Interviewer: The target is a MerR family transcriptional regulator from Rhodopirellula europaea, possibly just one domain: MEKLDNYLTIKNAAAFLGVSQNTVRNWGRAGKIPMHRNPVNGYRLFKQSDLEQLLNEAEKSRTVPRKAR

The starting nanobody, numbered sequentially, is: QVQLQESGGGLVQPGGSLRLSCAASGFTGNPFAMGWFRQAPGKEREFVAASIPKLGLTNYADSVKGRFTISTDNAKNTVYLQMNSLNSGDTAVYYCAADTRGFLDIERESNYDYWGQGTQVTVSS

The two are predicted to dock like this:
């Protein structure tokens, strides 16, 4: 059993990341964010901690234009 | 200065292929995301494809999925768009764009802060 993580639907994961639902499906399908399925109803679920990790990696990857000099 | 320079546009017959390039200069390191948008005459500019190279993430518009492939050469700060199976609906000016602010929504035009001048792609009829 997972620790006290929140599992989010595609809709809620998209809102959490600030992207479209199709983007979440594509990234989950590509294995870029771990995707889980409820074995009874087939719902795609995403752990909030995995989404937080992606946001943190994006923040660390920021760039800025070179200032003149 | 910051500059995005597109190349590779031209005239092609239906079913043909073209490869677009966009070289970025004047950035500190690589841009967070680079992408391609297009604007056909009389239409609004629309998303085509984009990549976040450091995270290994890509997105495509549904209309080009399976036909177009975005790729990057991080050493050269260059993004490519391989366009196969072209049809008349692909005729447009193609623009390269870059985001330095780290937005994950790489389909959203307003999240890109640098733009090239565009390159014309024309699929003959």
């Amino acid at each position: 059993m997972e620790k006290l993580d929140n599992y989010l639907t595609i809709k809620n994961a998209a809102a959490f990341l600030g992207v479209s639902q199709n983007t979440v499906r594509n990234w989950g399908r590509a294995g870029k964010i771990p995707m889980h399925r409820n074995p009874v109803n087939g719902y795609r679920l995403f752990k909030q901690s995995d989404l937080e990790q992606l946001l943190n990696e994006a923040e660390k990857s920021r760039t800025v234009p070179r200032k003149a000099r | 200065q910051v500059q995005l320079q597109e190349s590779g546009g031209g005239l092609v017959q239906p079913g043909g292929s073209l490869r677009l390039s966009c070289a970025a200069s004047g950035f500190t390191g690589n841009p967070f995301a680079m992408g391609w948008f297009r604007q056909a005459p009389g239409k609004e500019r629309e998303f085509v494809a984009a990549s976040i190279p450091k995270l290994g993430l890509t997105n495509y518009a549904d209309s080009v999925k399976g036909r177009f492939t975005i790729s990057t050469d991080n050493a050269k700060n260059t993004v490519y768009l391989q366009m196969n199976s072209l049809n008349s609906g692909d005729t447009a000016v193609y623009y390269c764009a870059a985001d330095t602010r780290g937005f994950l929504d790489i389909e959203r035009e307003s999240n890109y802060d640098y733009w090239g001048q565009g390159t014309q792609v024309t699929v003959s009829s």

Designer: All structures and outcomes here are model predictions rather than experimental results.

Interviewer: Does L57E/G102Q affect how the nanobody binds?

Designer: It seems to: predicted binding weakens greatly, and the mutant has no reliable pose. Our Leu57, in CDR2, originally rests against the target's Trp27 and Lys32, while Gly102 in CDR3 only grazes the target. Glutamate may suit that aromatic ring poorly, but either change could be responsible.

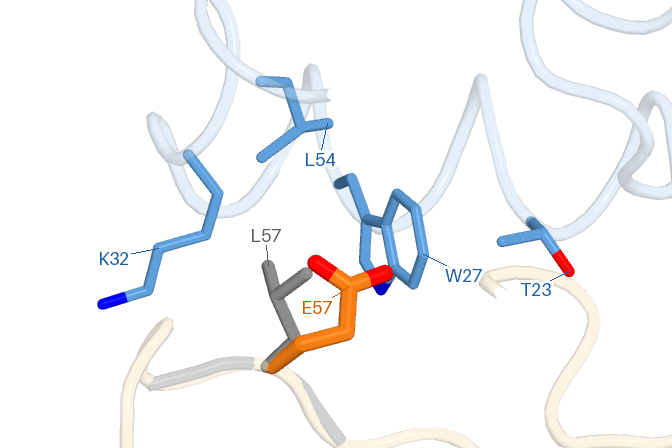
L57E overlaid on the earlier pose near target Trp27 and Lys32, with the old side chain gray, the new one orange and target residues blue. Here and below, any dashes link polar atoms that lie close in one sampled model; only those that persist from model to model count as bonds in the text.

Interviewer: Does L57I gain or lose affinity?

Designer: It loses predicted affinity and has no dependable pose. Isoleucine is just as hydrophobic but branches nearer the backbone, so the fit against the target's Trp27 and Lys32 probably depends on shape.

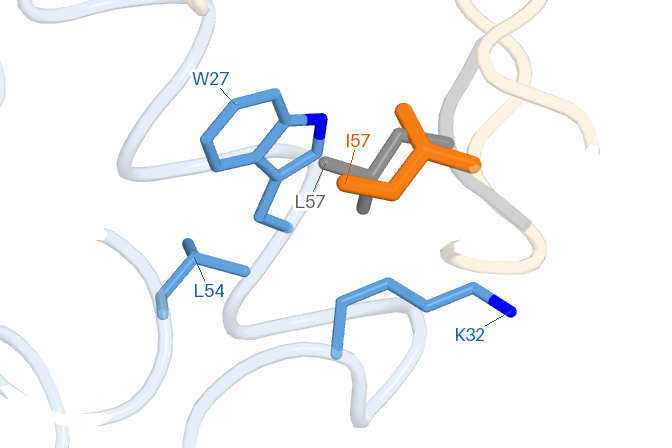
L57I beside target Trp27, Lys32 and Leu54.

Interviewer: Is T28W, in CDR1, harmful or helpful?

Designer: Neither, the model suggests, so the start remains the incumbent. Tryptophan keeps the main-chain hydrogen bond with the target's Val64 and trades threonine's side-chain bond for packing against Val64 and Arg66. The exchange may simply be even.

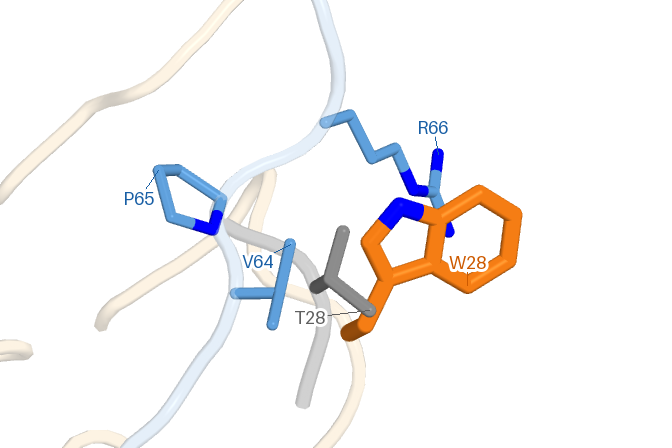
T28W beside target Val64, Pro65 and Arg66.

Interviewer: Say what P31L/L55A does to the interaction.

Designer: It loosens the modelled interaction, leaving the pose uncertain. Our Pro31 only brushes the target's Thr63, but our Leu55 in CDR2 lies against its helix at Glu57 and Ala58. Alanine would cover less of that helix, though losing proline's rigidity could also matter.

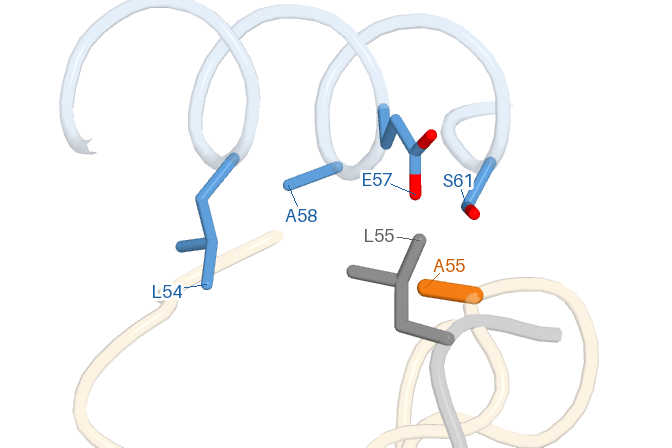
L55A beside target Glu57 and Ala58.

Interviewer: Tell me whether T28E affects binding.

Designer: It doesn't appear to, in the prediction. Glutamate lies against the target's Arg66, but the hydrogen bonds to Val64 go, as does our Asn30's bond to target Thr63. A nearby opposite charge might compensate.

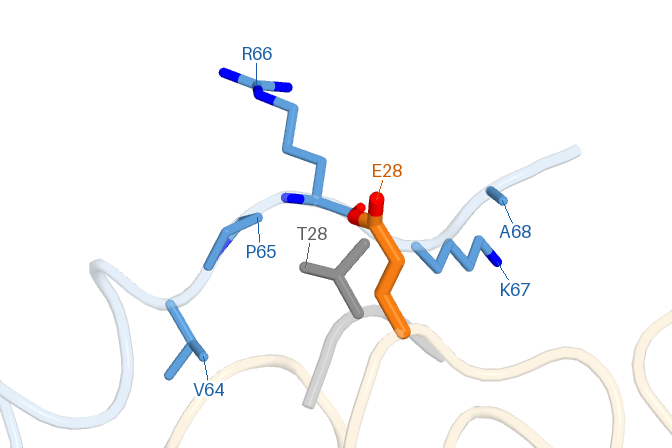
T28E beside target Val64, Pro65 and Arg66.

Interviewer: Does F32M gain or lose affinity?

Designer: It is predicted to lose affinity, with no convincing pose. Our Phe32 in CDR1 sits against the target's Ala58 and Ser61, and its backbone bonds to Thr63. Flexible methionine may be a poor substitute for that ring.

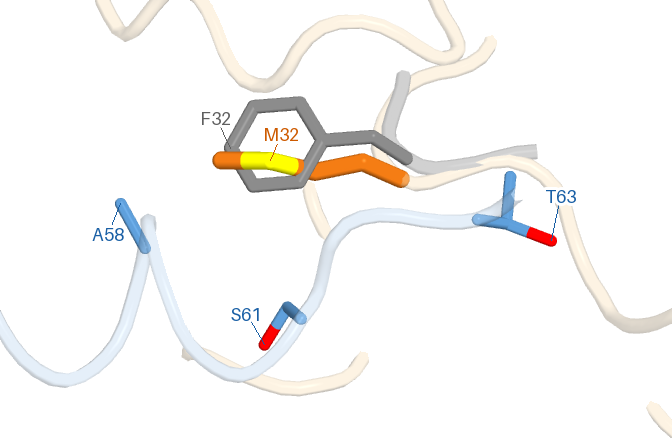
F32M beside target Ala58, Ser61 and Thr63.

Interviewer: Is T28K harmful or helpful?

Designer: Neither, as modelled. Lysine gives up the bonds to target Val64 and finds no lasting partner, while our framework Lys65 gains a hydrogen bond to target Asn26. Position 28 looks tolerant, accepting either charge or a large ring.

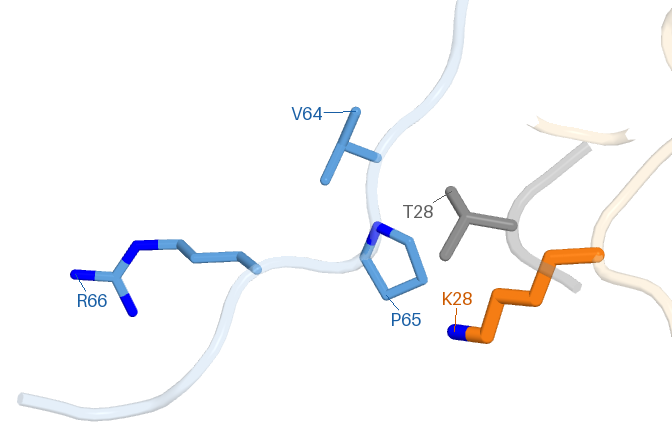
T28K beside target Val64, Pro65 and Arg66.

Interviewer: What does K54V/L57T do to the interaction?

Designer: It loosens the predicted interaction severely, and no trustworthy pose emerges. Our Lys54 only skims target Ser61, whereas Leu57 packs against Trp27 and Lys32. Threonine branches like isoleucine and is smaller and polar, so I suspect it, without clearing valine.

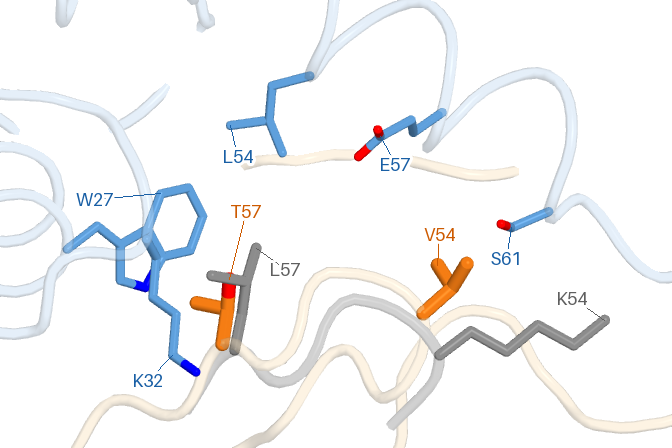
K54V/L57T overlaid on the earlier pose near target Trp27, Lys32 and Ser61.

Interviewer: Does T28W/F32S affect binding?

Designer: It seems to: predicted binding improves, and this mutant becomes the incumbent. Our Trp28 lies against target Val64 and Arg66. Ser32 gives up phenylalanine's contacts with Ala58 and Thr63 but hydrogen-bonds to the backbone of target Ser61, and our Leu104 now also reaches target Leu17. T28W alone is neutral, which points to serine or to the combination.

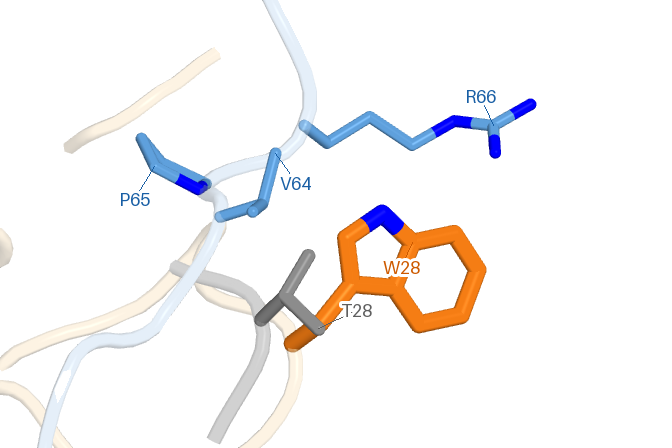
T28W beside target Val64, Pro65 and Arg66.

Interviewer: Does L104S/D105S, in CDR3, gain or lose affinity?

Designer: It loses a great deal of predicted affinity, along with any reliable pose. Our Leu104 nestles among the target's Leu17, Trp27, Leu54, Leu55 and Ala58, and Asp105 touches its Val19. Serine would probably leave that hydrophobic patch unfilled, though both changes may contribute.

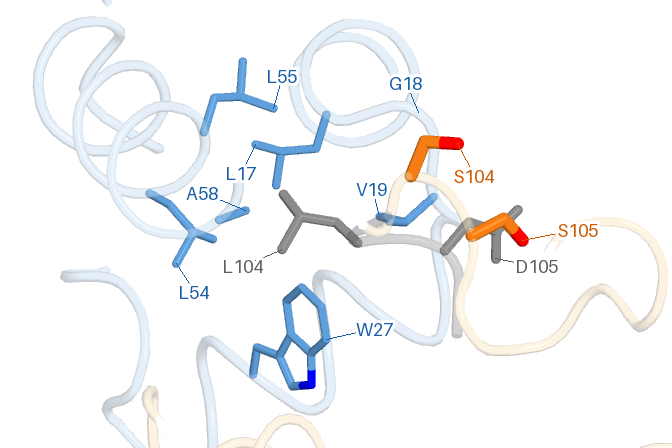
L104S/D105S overlaid on the earlier pose near target Leu17, Val19, Trp27 and Leu54.

Interviewer: Is S32Y/L57F harmful or helpful?

Designer: Very harmful, the model suggests, and the pose is unresolved. The changes remove our serine's hydrogen bond to target Ser61 and our leucine from beside Trp27 and Lys32. Crowding is plausible, but position 32 accommodates phenylalanine in the start, so I wouldn't blame ring size there alone.

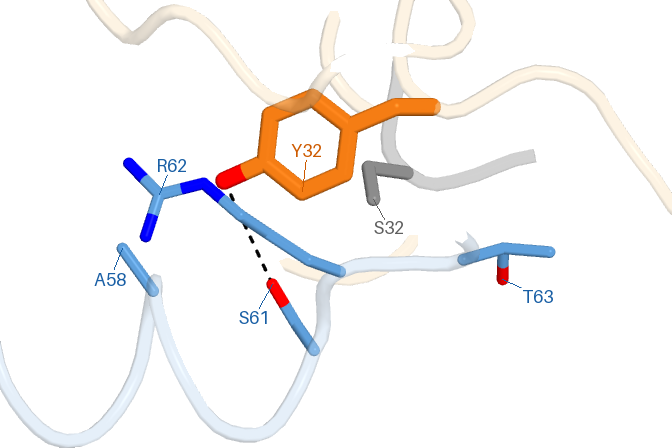
S32Y beside target Ala58, Ser61 and Thr63.

Interviewer: Say what N59L, in CDR2, does to the interaction.

Designer: It tightens the predicted interaction and gives us a new incumbent. Asparagine hydrogen-bonds to the target's Thr23; leucine instead packs against Thr23 and Asn26. Our Ile106 also gains contact with target Trp27, and Glu107 a bond to Ser20. Polar residues have carbon surfaces too, and covering these may seat the neighbouring loop better.

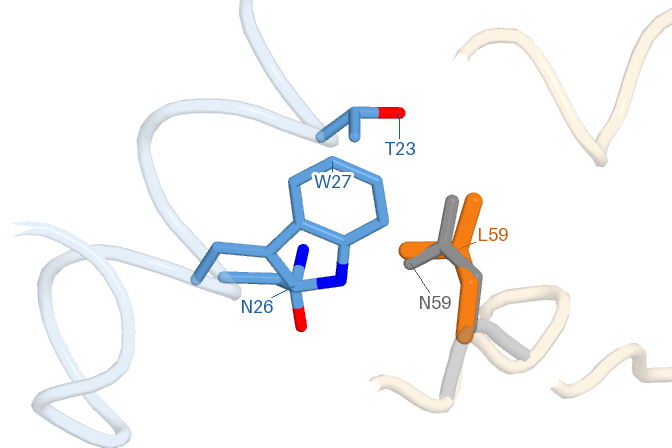
N59L beside target Thr23, Asn26 and Trp27.

Interviewer: Tell me whether G56W/D105L affects binding.

Designer: It seems to: modelled binding weakens sharply, with no credible pose. In the incumbent, our Gly56 bonds through its backbone to target Lys32, and Asp105 lies against Gly18 and Val19. Tryptophan could distort the CDR2 turn, or leucine could misfit aspartate's place; the pair can't tell us which.

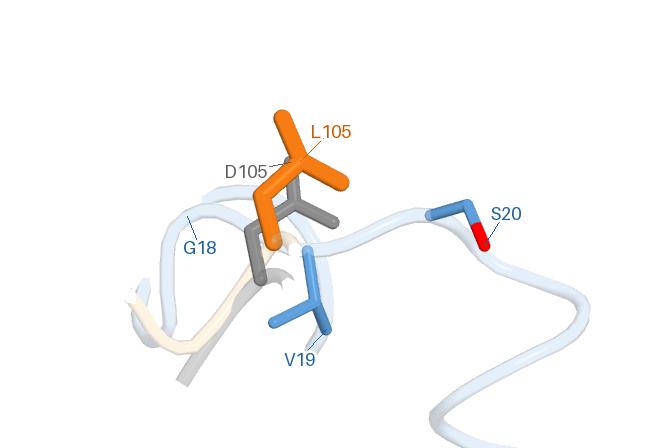
D105L beside target Gly18, Val19 and Ser20.

Interviewer: Does F27L, in CDR1, gain or lose affinity?

Designer: Neither; predicted affinity is about the same, and we keep phenylalanine. Its backbone bond to target Arg66 gives way to leucine packing against Thr63, and our Asp105 loses touch with target Gly18. The ring seems dispensable.

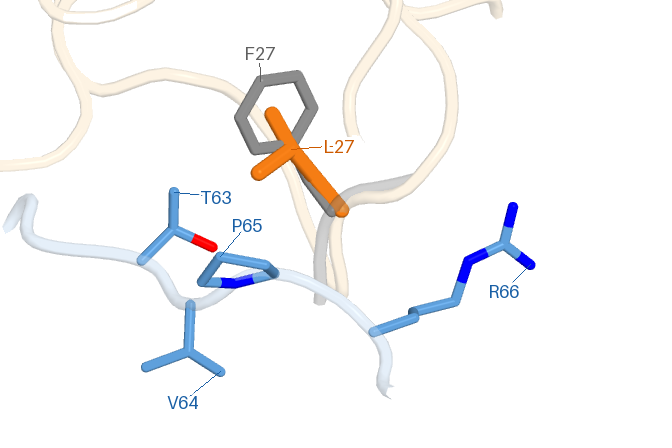
F27L beside target Thr63 and Arg66.

Interviewer: Is T58H, in CDR2, harmful or helpful?

Designer: Decidedly harmful, by prediction. Yet histidine keeps the same backbone hydrogen bond to target Trp27 that threonine makes, so the contacts don't explain the drop.

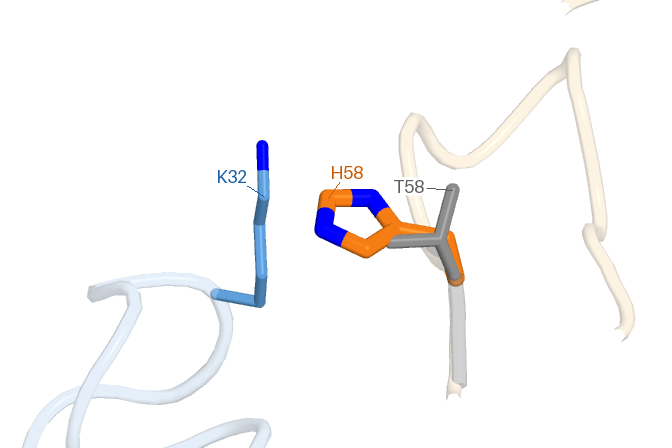
T58H beside target Lys32.

Interviewer: What does G29E/D105S do to the interaction?

Designer: It loosens the computed interaction considerably. Our Glu29 packs against target Thr63, which glycine only grazes, and Ser105 keeps Val19 but loses Gly18. Elsewhere, our Trp28 loses a backbone bond to Thr63, Thr100 stops packing against it, and Glu107 loses its bond to target Thr23. That suggests a wider shift, which I can't assign to either change.

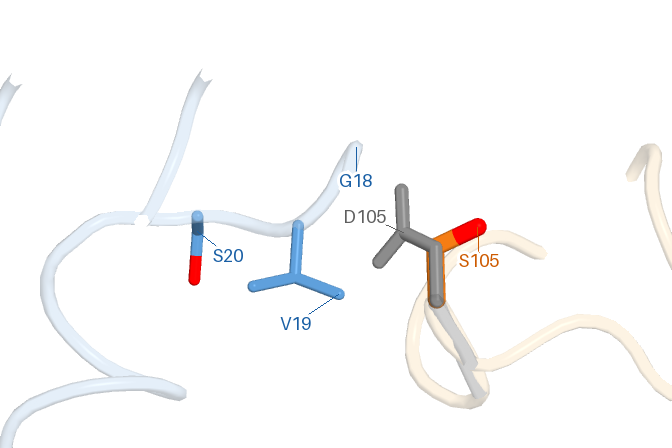
D105S beside target Gly18, Val19 and Ser20.

Interviewer: Does N30M/S32H affect binding?

Designer: It seems to: predicted binding improves, making this the incumbent. Our His32 hydrogen-bonds to target Ser61, as serine does, and restores the Ala58 packing and backbone bond to Thr63 seen with phenylalanine. That comes despite our Trp28 losing its bond to Thr63 and Asp105 losing Gly18. Met30, like asparagine, hardly meets the target, so the polar ring is the likelier cause, though it is never tried alone.

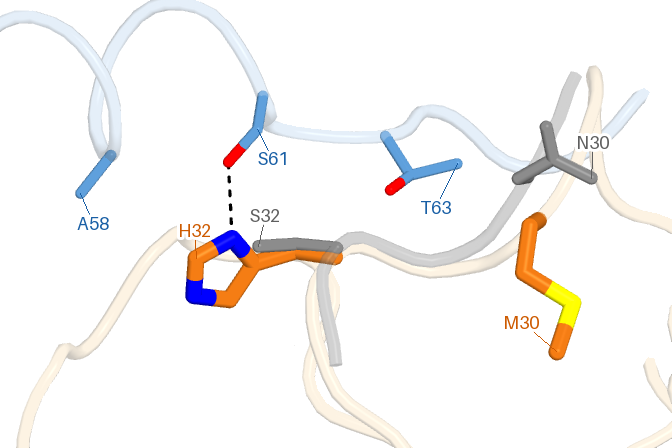
N30M/S32H beside target Ala58, Ser61 and Thr63.

Interviewer: Does L59M/L104D gain or lose affinity?

Designer: It loses predicted affinity heavily and has no dependable pose. Methionine replaces our leucine against target Thr23 and Asn26, while aspartate would put a charge into the hydrophobic patch around target Trp27 and Leu54. Burying that charge seems the greater cost, although methionine's share is unknown.

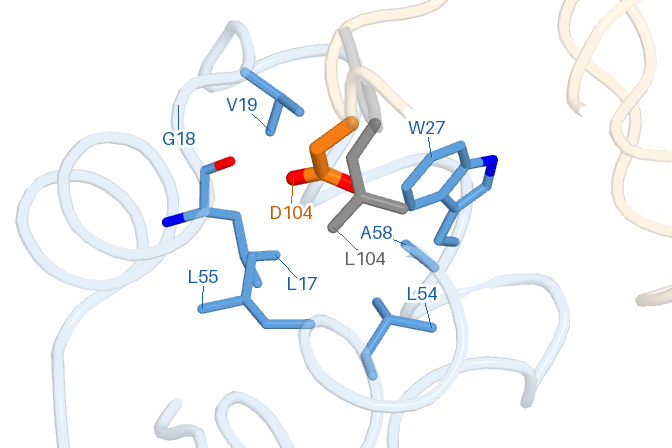
L104D overlaid on the earlier pose near target Leu17, Trp27, Leu54 and Leu55.

Interviewer: Which design is best overall?

Designer: The one carrying T28W/N30M/F32H/N59L, which is predicted to bind far better than the start and has a confidently modelled interface: QVQLQESGGGLVQPGGSLRLSCAASGFWGMPHAMGWFRQAPGKEREFVAASIPKLGLTLYADSVKGRFTISTDNAKNTVYLQMNSLNSGDTAVYYCAADTRGFLDIERESNYDYWGQGTQVTVSS

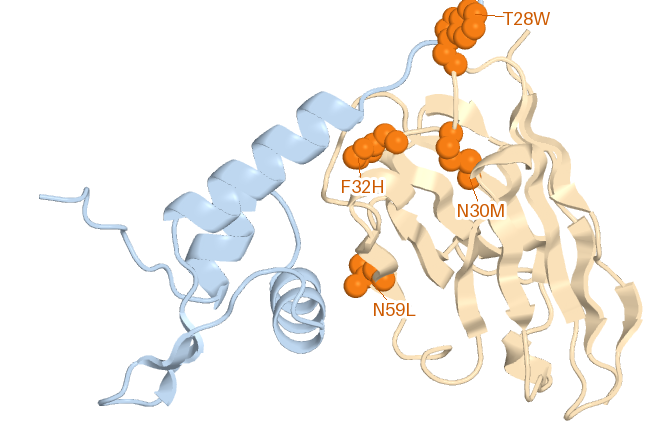
The final complex, with the target pale blue, the binder pale orange and side chains that differ from the start as orange spheres.

Interviewer: What does this target want from a binder?

Designer: The predictions favor well-fitted hydrophobic side chains against its helices: our Leu104 in the patch around target Trp27, Leu57 against Trp27 and Lys32, Leu55 against Glu57 and Ala58, and Leu59 over Thr23 and Asn26. The single changes give the clearest evidence, at our positions 57 and 59.

At our position 32, the better designs offer a hydrogen bond to target Ser61, and histidine adds packing as well. The target's tail, from Arg62 to Arg66, is held largely by main-chain bonds from CDR1 and CDR3, which may be why our positions 27 and 28 tolerate substitution. Our Glu107 adds hydrogen bonds to target Ser20 and Thr23.

The predictions argue against isoleucine at our position 57, methionine at 32 and histidine at 58. They also discourage small polar or charged residues at 104 and replacing Gly56 or Asp105, though those warnings rest on paired changes.